Mutating a minibinder against an Immunity protein 35 domain-containing protein

The chemical problem at this site was how to cover greasy side chains while also satisfying the polar groups among them. The target, an Immunity protein 35 domain-containing protein from Oxalobacteraceae, presents aromatic residues, leucines and prolines alongside loops rich in glycine, alanine and serine.

Target sequence: MSPINDSSALKLAEAKVRELGAACGDEFEIFGEETQEIEQGWVFFYNSADYVRTRNPLSALAGNGPLLVLRDGRIAVLSTSVSWQEAVIQVPHAETGWVA

Starting binder, 94 residues: MSEKEEEELEIILFREDMKTGGTAGAHMTLRDLIKFVAAVIRSPLGTREVLELLLAHLKRAKKNAEENPFFSTEEFIEYIDELIKKVEEALKKA

Predicted structure:
């Protein structure tokens, strides 16, 4: 029940980003300075490690969505079908947004 | 196993993934996407349906880049615009 802090959220996001990169044979990295804290948690932005370091546009991921880390530690990889601002509204309510 | 067969499999997987709201294109680099667009355009599997899904993906990637300029560059958007034009041109022939 205790909410996590920003340091723990970052560690969870880094682990997830590492997992995503490994799944496609690539290396991904978080833009640490671009993290957005919102009511539900933290939005982390990431790209290929090469793009983060060199800004070579050919290395940039095309259309990746950011990660939302919820205050209970759950992670949502946000869909690219809508804006990330719209996607975050739907994530916590998808599991607990039933009408009583 | 051949390069052509690998490209065709990739096109099939893209089509099916995009129809189910997948993220297949989200982790392609722009370099990979340039190669993929070319493969779709030259392939008989690059049907109108596939070209339309690809165009929608490219337009969404452009919009996401415009909405999040701190991790996107103007040069990236120019590359995406060029790809959009190529797919639109291919759709005229489909």
């Amino acid at each position: 029940m205790s909410p996590i802090n920003d340091s723990s959220a970052l560690k969870l996001a880094e682990a997830k980003v590492r997992e995503l990169g490994a799944a496609c044979g690539d290396e991904f990295e978080i833009f640490g300075e671009e993290t957005q804290e919102i009511e539900q948690g933290w939005v982390f932005f990431y790209n290929s490690a090469d793009y983060v370091r060199t800004r070579n546009p050919l290395s940039a991921l095309a259309g990746n969505g950011p990660l939302l880390v919820l205050r209970d530690g759950r992670i949502a990889v946000l869909s690219t079908s809508v804006s990330w601002q719209e996607a975050v509204i739907q994530v916590p309510h998808a599991e607990t947004g039933w009408v009583a | 196993m051949s390069e052509k067969e690998e490209e065709e499999l990739e096109i099939i997987l893209f089509r099916e993934d995009m129809k189910t709201g997948g993220t297949a294109g989200a982790h392609m680099t722009l370099r990979d996407l340039i190669k993929f667009v070319a493969a779709v355009i030259r392939s008989p599997l690059g049907t109108r349906e596939v070209l339309e899904l690809l165009l929608a993906h490219l337009k969404r990637a452009k919009k996401n880049a415009e909405e999040n300029p701190f991790f996107s560059t103007e040069e990236f958007i120019e590359y995406i615009d060029e790809l959009i034009k190529k797919v639109e041109e291919a759709l005229k022939k489909a």

All structures and outcomes described here were predicted by a model, and none was measured. Each mutant was made from the best design so far and compared with it, and only improvements were carried forward.

Y79->L, in binder helix 5, was predicted to be tolerated, with no gain. The tyrosine had rested against target L58, whereas the leucine only grazed target P57 and L58. The ring's contact therefore seemed to contribute little.

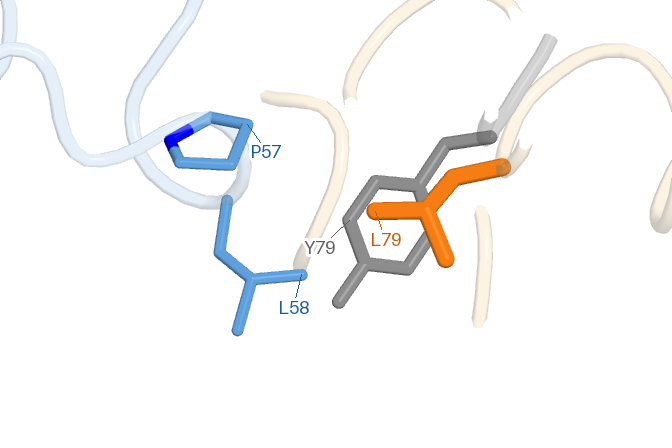
Binder Y79->L beside target P57 and L58, with the old side chain in gray, the new one in orange and target residues in blue. The close-ups each come from a single predicted structure, whose polar contacts are dashed; the description keeps to bonds found in a majority of the models.

S72->E, in the binder loop between helices 4 and 5, left predicted binding about the same. The serine had scarcely reached target Y51. Glutamate made a backbone hydrogen bond to that residue and lay against target R55, but these added contacts brought no evident benefit.

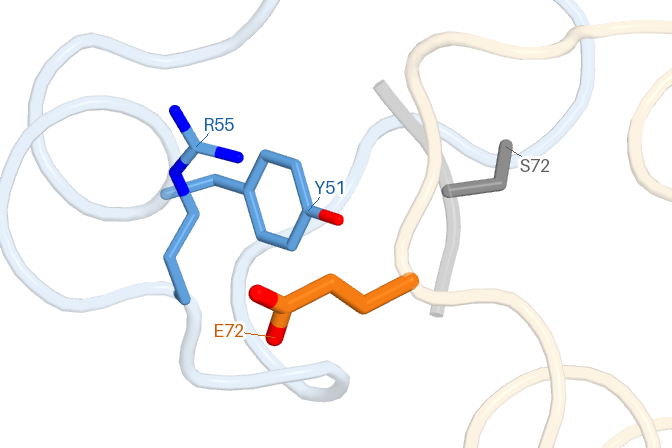
Binder S72->E with target Y51 and R55.

P69->M, in the same loop, was predicted to boost binding and gave a new best design so far. Proline had made no lasting contact, while methionine settled against target Y51. Elsewhere, binder N64, E67 and F71 gained contacts with target T80, S83 and R55, respectively. A flexible nonpolar side chain suits an aromatic neighbour, and removing proline may also have let the backbone adjust.

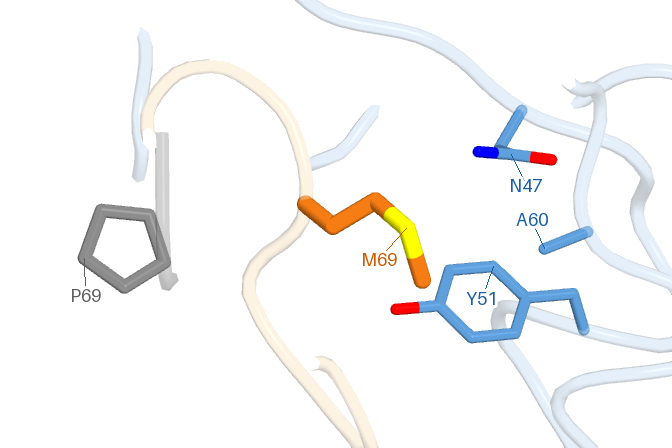
Binder P69->M near target N47, Y51 and A60, with the old binder overlaid on the new pose.

For the neighbouring mutation F70->P, the predicted effect was negative. Phenylalanine had touched target F31, E34 and F45, and proline no longer reached F45. Binder S72 also lost its hydrogen bond to the backbone of target R55 and its contact with target P57. Reduced aromatic contact and a constrained loop were both plausible causes.

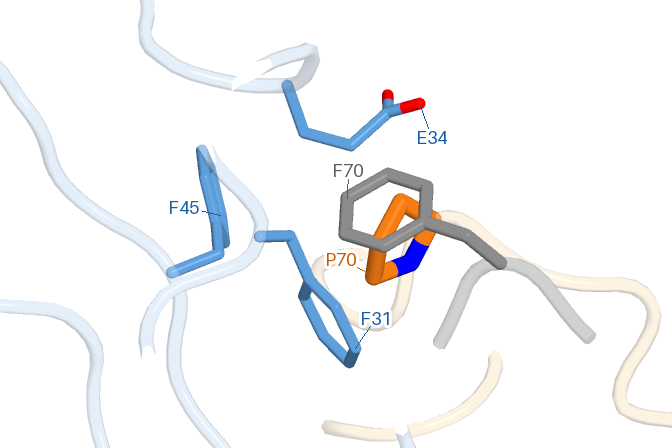
Binder F70->P with target F31, E34 and F45.

The mutant combining A24->Q, R60->E and E67->Y was more likely to bind, by the model, and all three mutations were kept. Binder position 24, in helix 2, had no stable contact before or after. In helix 4, arginine had only brushed target T80 and S81, whereas E60 hydrogen-bonded to T80 and the S81 backbone and lay against S81. Binder Y67 retained the contact with target S83 and added V82.

Nearby, binder N64 gained a hydrogen bond to the backbone of target A62 and a contact with G63. Binder N68 reached target P66, while binder F76 left target A62. Helix 4 appeared better seated, although this mutant could not assign the gain to any one mutation.

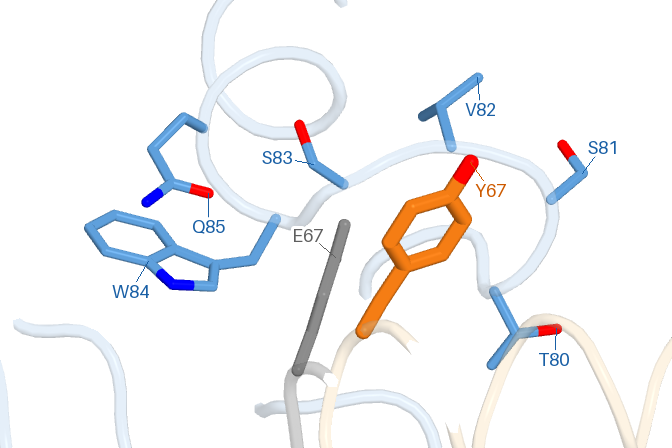
Binder E67->Y beside the target stretch from T80 to Q85.

L30->F, in binder helix 3, was predicted to be severely damaging. Leucine had fitted against target P57 and L58 while its backbone hydrogen-bonded to that of target A60. Phenylalanine added a backbone bond to L58 but lost P57, and binder N64 lost its bond to target A62. Binder F76 and Y79 picked up P57 without rescuing the mutant. The ring was probably a poor shape for a space that suited a branched side chain.

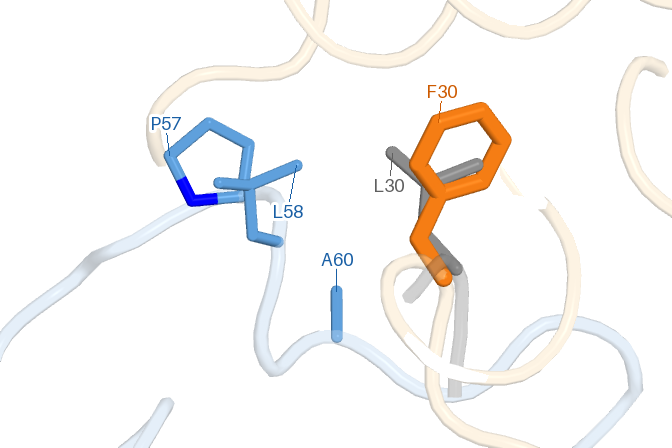
Binder L30->F with target P57, L58 and A60.

The predicted effect of S72->K was neutral. Lysine kept the contact with target P57 but gave up serine's hydrogen bond to the backbone of target R55. Since glutamate had also been tolerated, this position seemed fairly indifferent to charge.

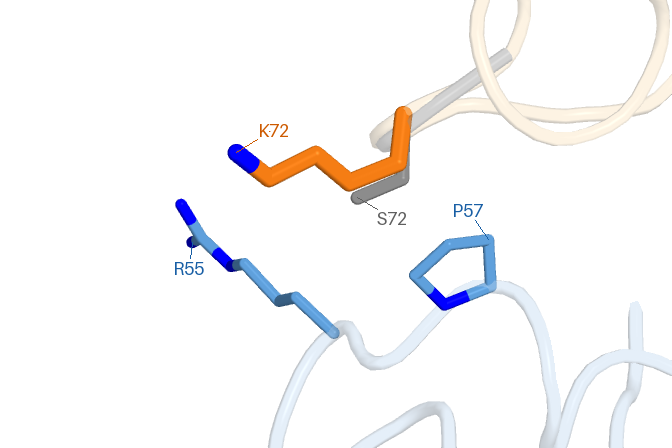
Binder S72->K with target R55 and P57.

Together, H27->I, T29->K and L30->Y were expected to hurt. In helix 2, isoleucine kept target F28 but exchanged histidine's contacts with target L20 and Y46, including the Y46 hydrogen bond, for C24, L61 and G63. Binder K29 stayed against target S59, reached S48 and formed a salt bridge with D26, while binder Y30 lost target P57. Hydrogen bonds from binder A26 and N64 to the target backbone also disappeared. The salt bridge evidently did not offset the rest, but the individual effects could not be separated here.

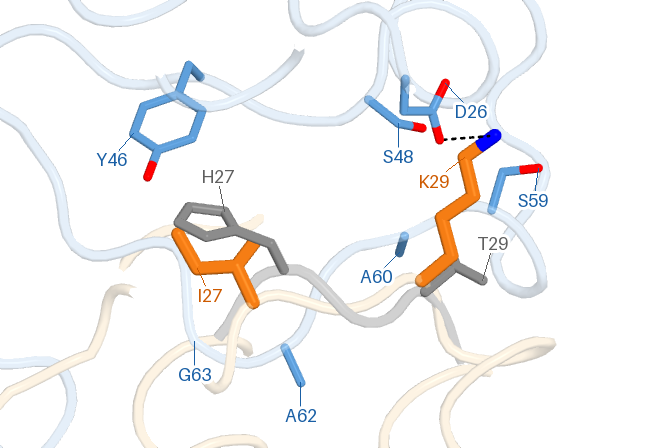
Binder H27->I and T29->K amid target residues including D26, Y46, S48, S59 and G63.

The combination of I34->R, N64->D and N68->K was predicted to diminish binding. Binder R34 made firmer contact with target L58, and binder K68 traded target F45 for W84 and a hydrogen bond to the S79 backbone. Binder D64 kept only target T80, losing G63 and the hydrogen bonds to target A62 and target N64. Unlike asparagine, a charged aspartate side chain cannot donate a hydrogen bond. That may have mattered, though the mutation was not tested alone.

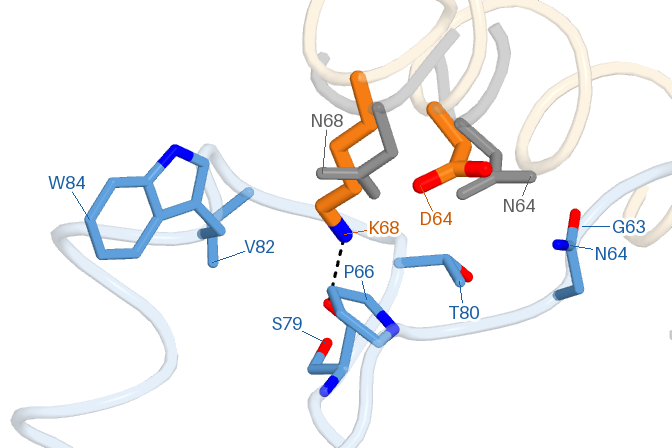
Binder N68->K and N64->D amid target residues including G63, N64, P66, S79, T80 and W84.

L30->Y on its own made the design less likely to bind, by the model. Like phenylalanine, tyrosine made backbone hydrogen bonds with target L58 and A60 but lost the contact with P57. This supported the inference that aromatic rings fit poorly here, and suggested that L30->Y had contributed to the decline of the earlier mutant containing it.

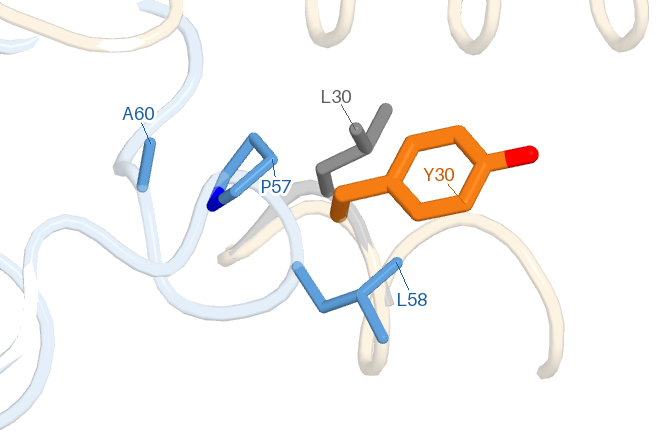
Binder L30->Y with target P57, L58 and A60.

F70->Y had a negative predicted effect. The ring still met target E34 and F45 but no longer touched F31. Accommodating a hydroxyl in these largely aromatic surroundings may have displaced it.

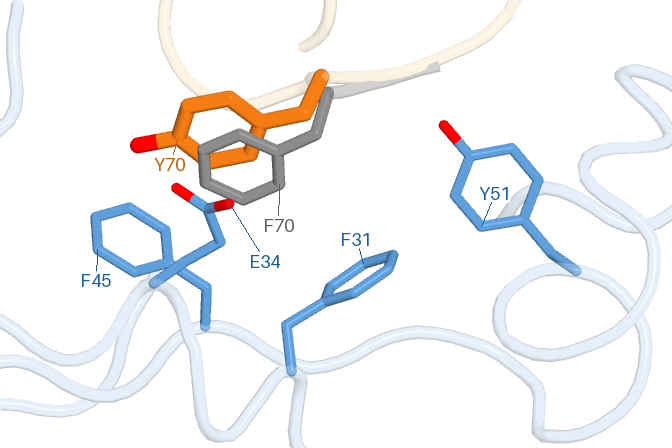
Binder F70->Y with target F31, E34, F45 and Y51.

A26->G, in binder helix 2, was expected neither to help nor to hurt. Glycine lost alanine's packing against target G63 but preserved the hydrogen bond between their backbones, so the methyl group appeared dispensable.

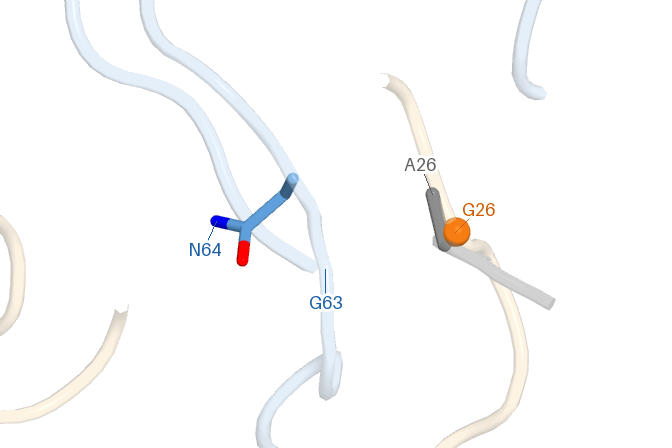
Binder A26->G with target G63 and N64.

H27->M was predicted to be tolerated, without improving on histidine. Methionine gave up target L20 and the hydrogen bond to Y46, stayed against F28 and Y46, and added target C24, L61, G63 and N64. Binder A26 lost its hold on target G63, and binder N64 its bond to target A62. Broader packing may have balanced the lost polar contacts.

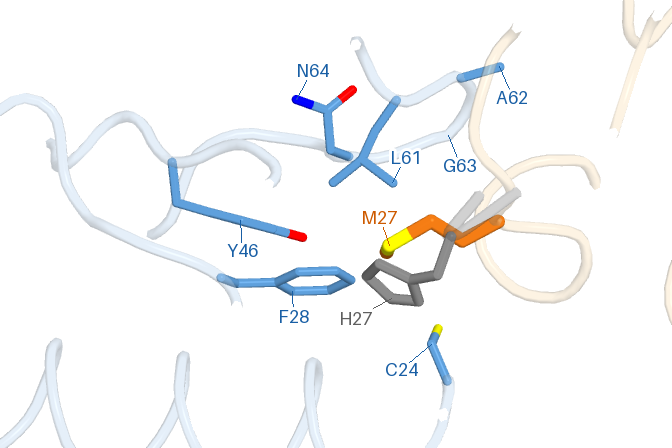
Binder H27->M with target C24, F28, Y46 and the stretch from L61 to N64.

E60->H was expected to hurt. Glutamate had hydrogen-bonded to target T80 and the backbone of S81, but histidine only skimmed these residues. Binder N64 again lost its bond to target A62. The result suggested that this target loop favors a carboxylate able to accept bonds from hydroxyl and backbone NH groups.

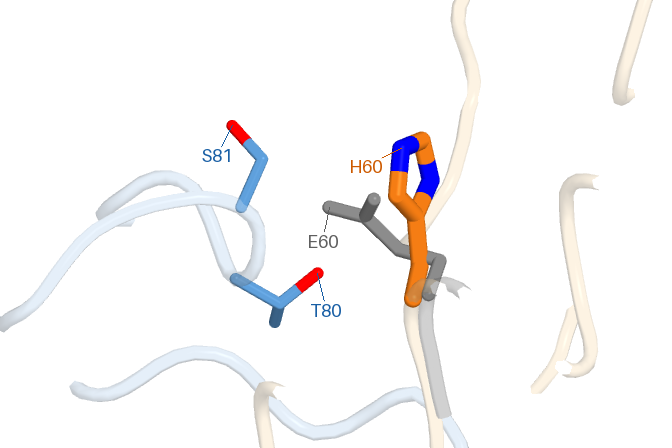
Binder E60->H with target T80 and S81.

A mutant carrying A26->L, R31->K and E75->Y was less likely to bind, by the model. Binder K31 and Y75 preserved the earlier contacts with target L58 and P57, respectively. Binder L26 lost the backbone hydrogen bond to target G63 and hardly met that residue. Binder H27 also lost its packing against target Y46, as did binder N64 against target G63. Crowding by leucine was a plausible cause, but no mutant isolated it.

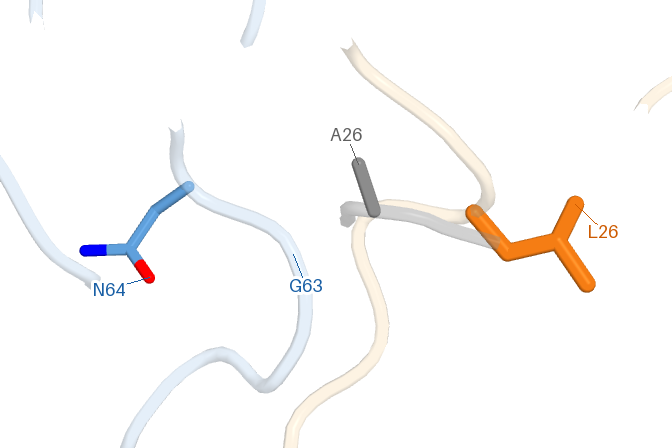
Binder A26->L with target G63 and N64.

T23->E, in binder helix 2, was predicted to be advantageous and was carried forward. Threonine had no persistent contact, and glutamate only brushed target L20. Farther away, binder E60 gained a hydrogen bond to target S81 and binder M69 reached target A60. A small shift in pose was possible, but the contacts at position 23 did not explain the gain.

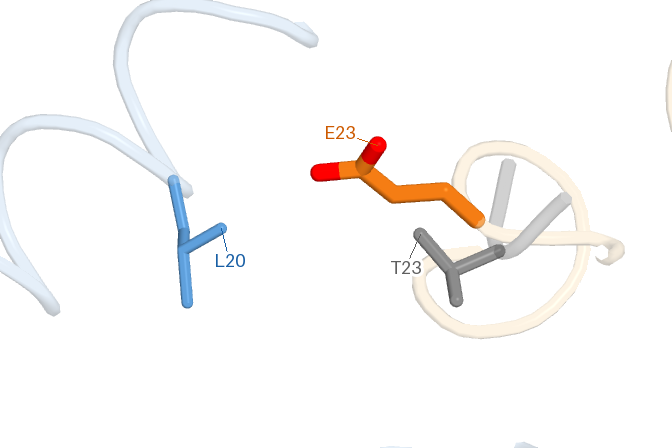
Binder T23->E with target L20.

F71->I was predicted to diminish binding. Isoleucine kept the contacts with target F31 and R55 and the backbone hydrogen bond to Y51, and even added packing against Y51. Only the contact between binder M69 and target A60 was lost. The contacts gave no clear explanation, although a flat ring may fit beside phenylalanine and arginine better than a branched side chain does.

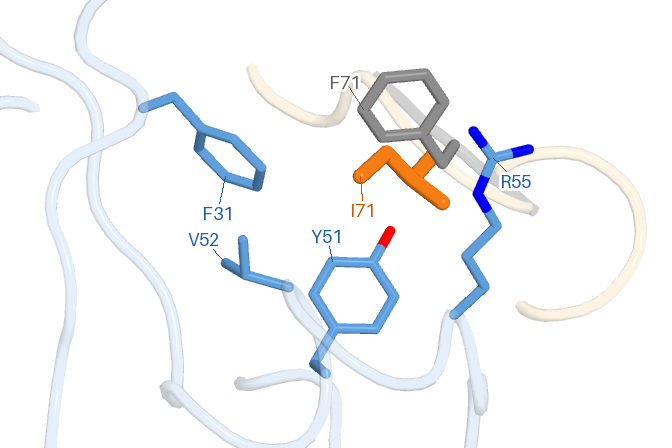
Binder F71->I with target F31, Y51, V52 and R55.

The best design overall carried T23->E, A24->Q, R60->E, E67->Y and P69->M. By the model, it was far more likely to bind than the starting design, and its interface was predicted with confidence.

Final binder: MSEKEEEELEIILFREDMKTGGEQGAHMTLRDLIKFVAAVIRSPLGTREVLELLLAHLKEAKKNAEYNMFFSTEEFIEYIDELIKKVEEALKKA

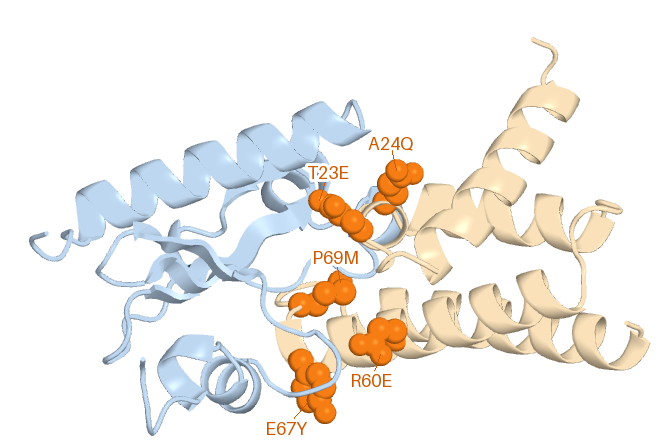
The final complex, with the target in pale blue, the binder in pale orange and side chains that differ from the start as orange spheres.

Against this target, the predictions favored a binder whose residues 26, 28, 30 and 31 paired their backbones with those of target G63, A62, A60 and L58, respectively. Within that binder segment, they favored leucine at 30 against target P57 and L58, and accepted alanine or glycine at 26 and histidine or methionine at 27. In the binder loop, they favored methionine at 69 against target Y51 and phenylalanines at 70 and 71 around target F31. In helix 4, they favored glutamate at 60 to hydrogen-bond with target T80 and S81. Support for binder N64, Y67 and N68 came only from combined mutants, and glutamate at 23 helped for unclear reasons.

Binder positions 72 and 79 tolerated the substitutions tried. The changes to avoid, by the model, were aromatic rings at 30, proline or tyrosine at 70, isoleucine at 71 and histidine at 60, and, less certainly, a bulky residue at 26 or aspartate at 64.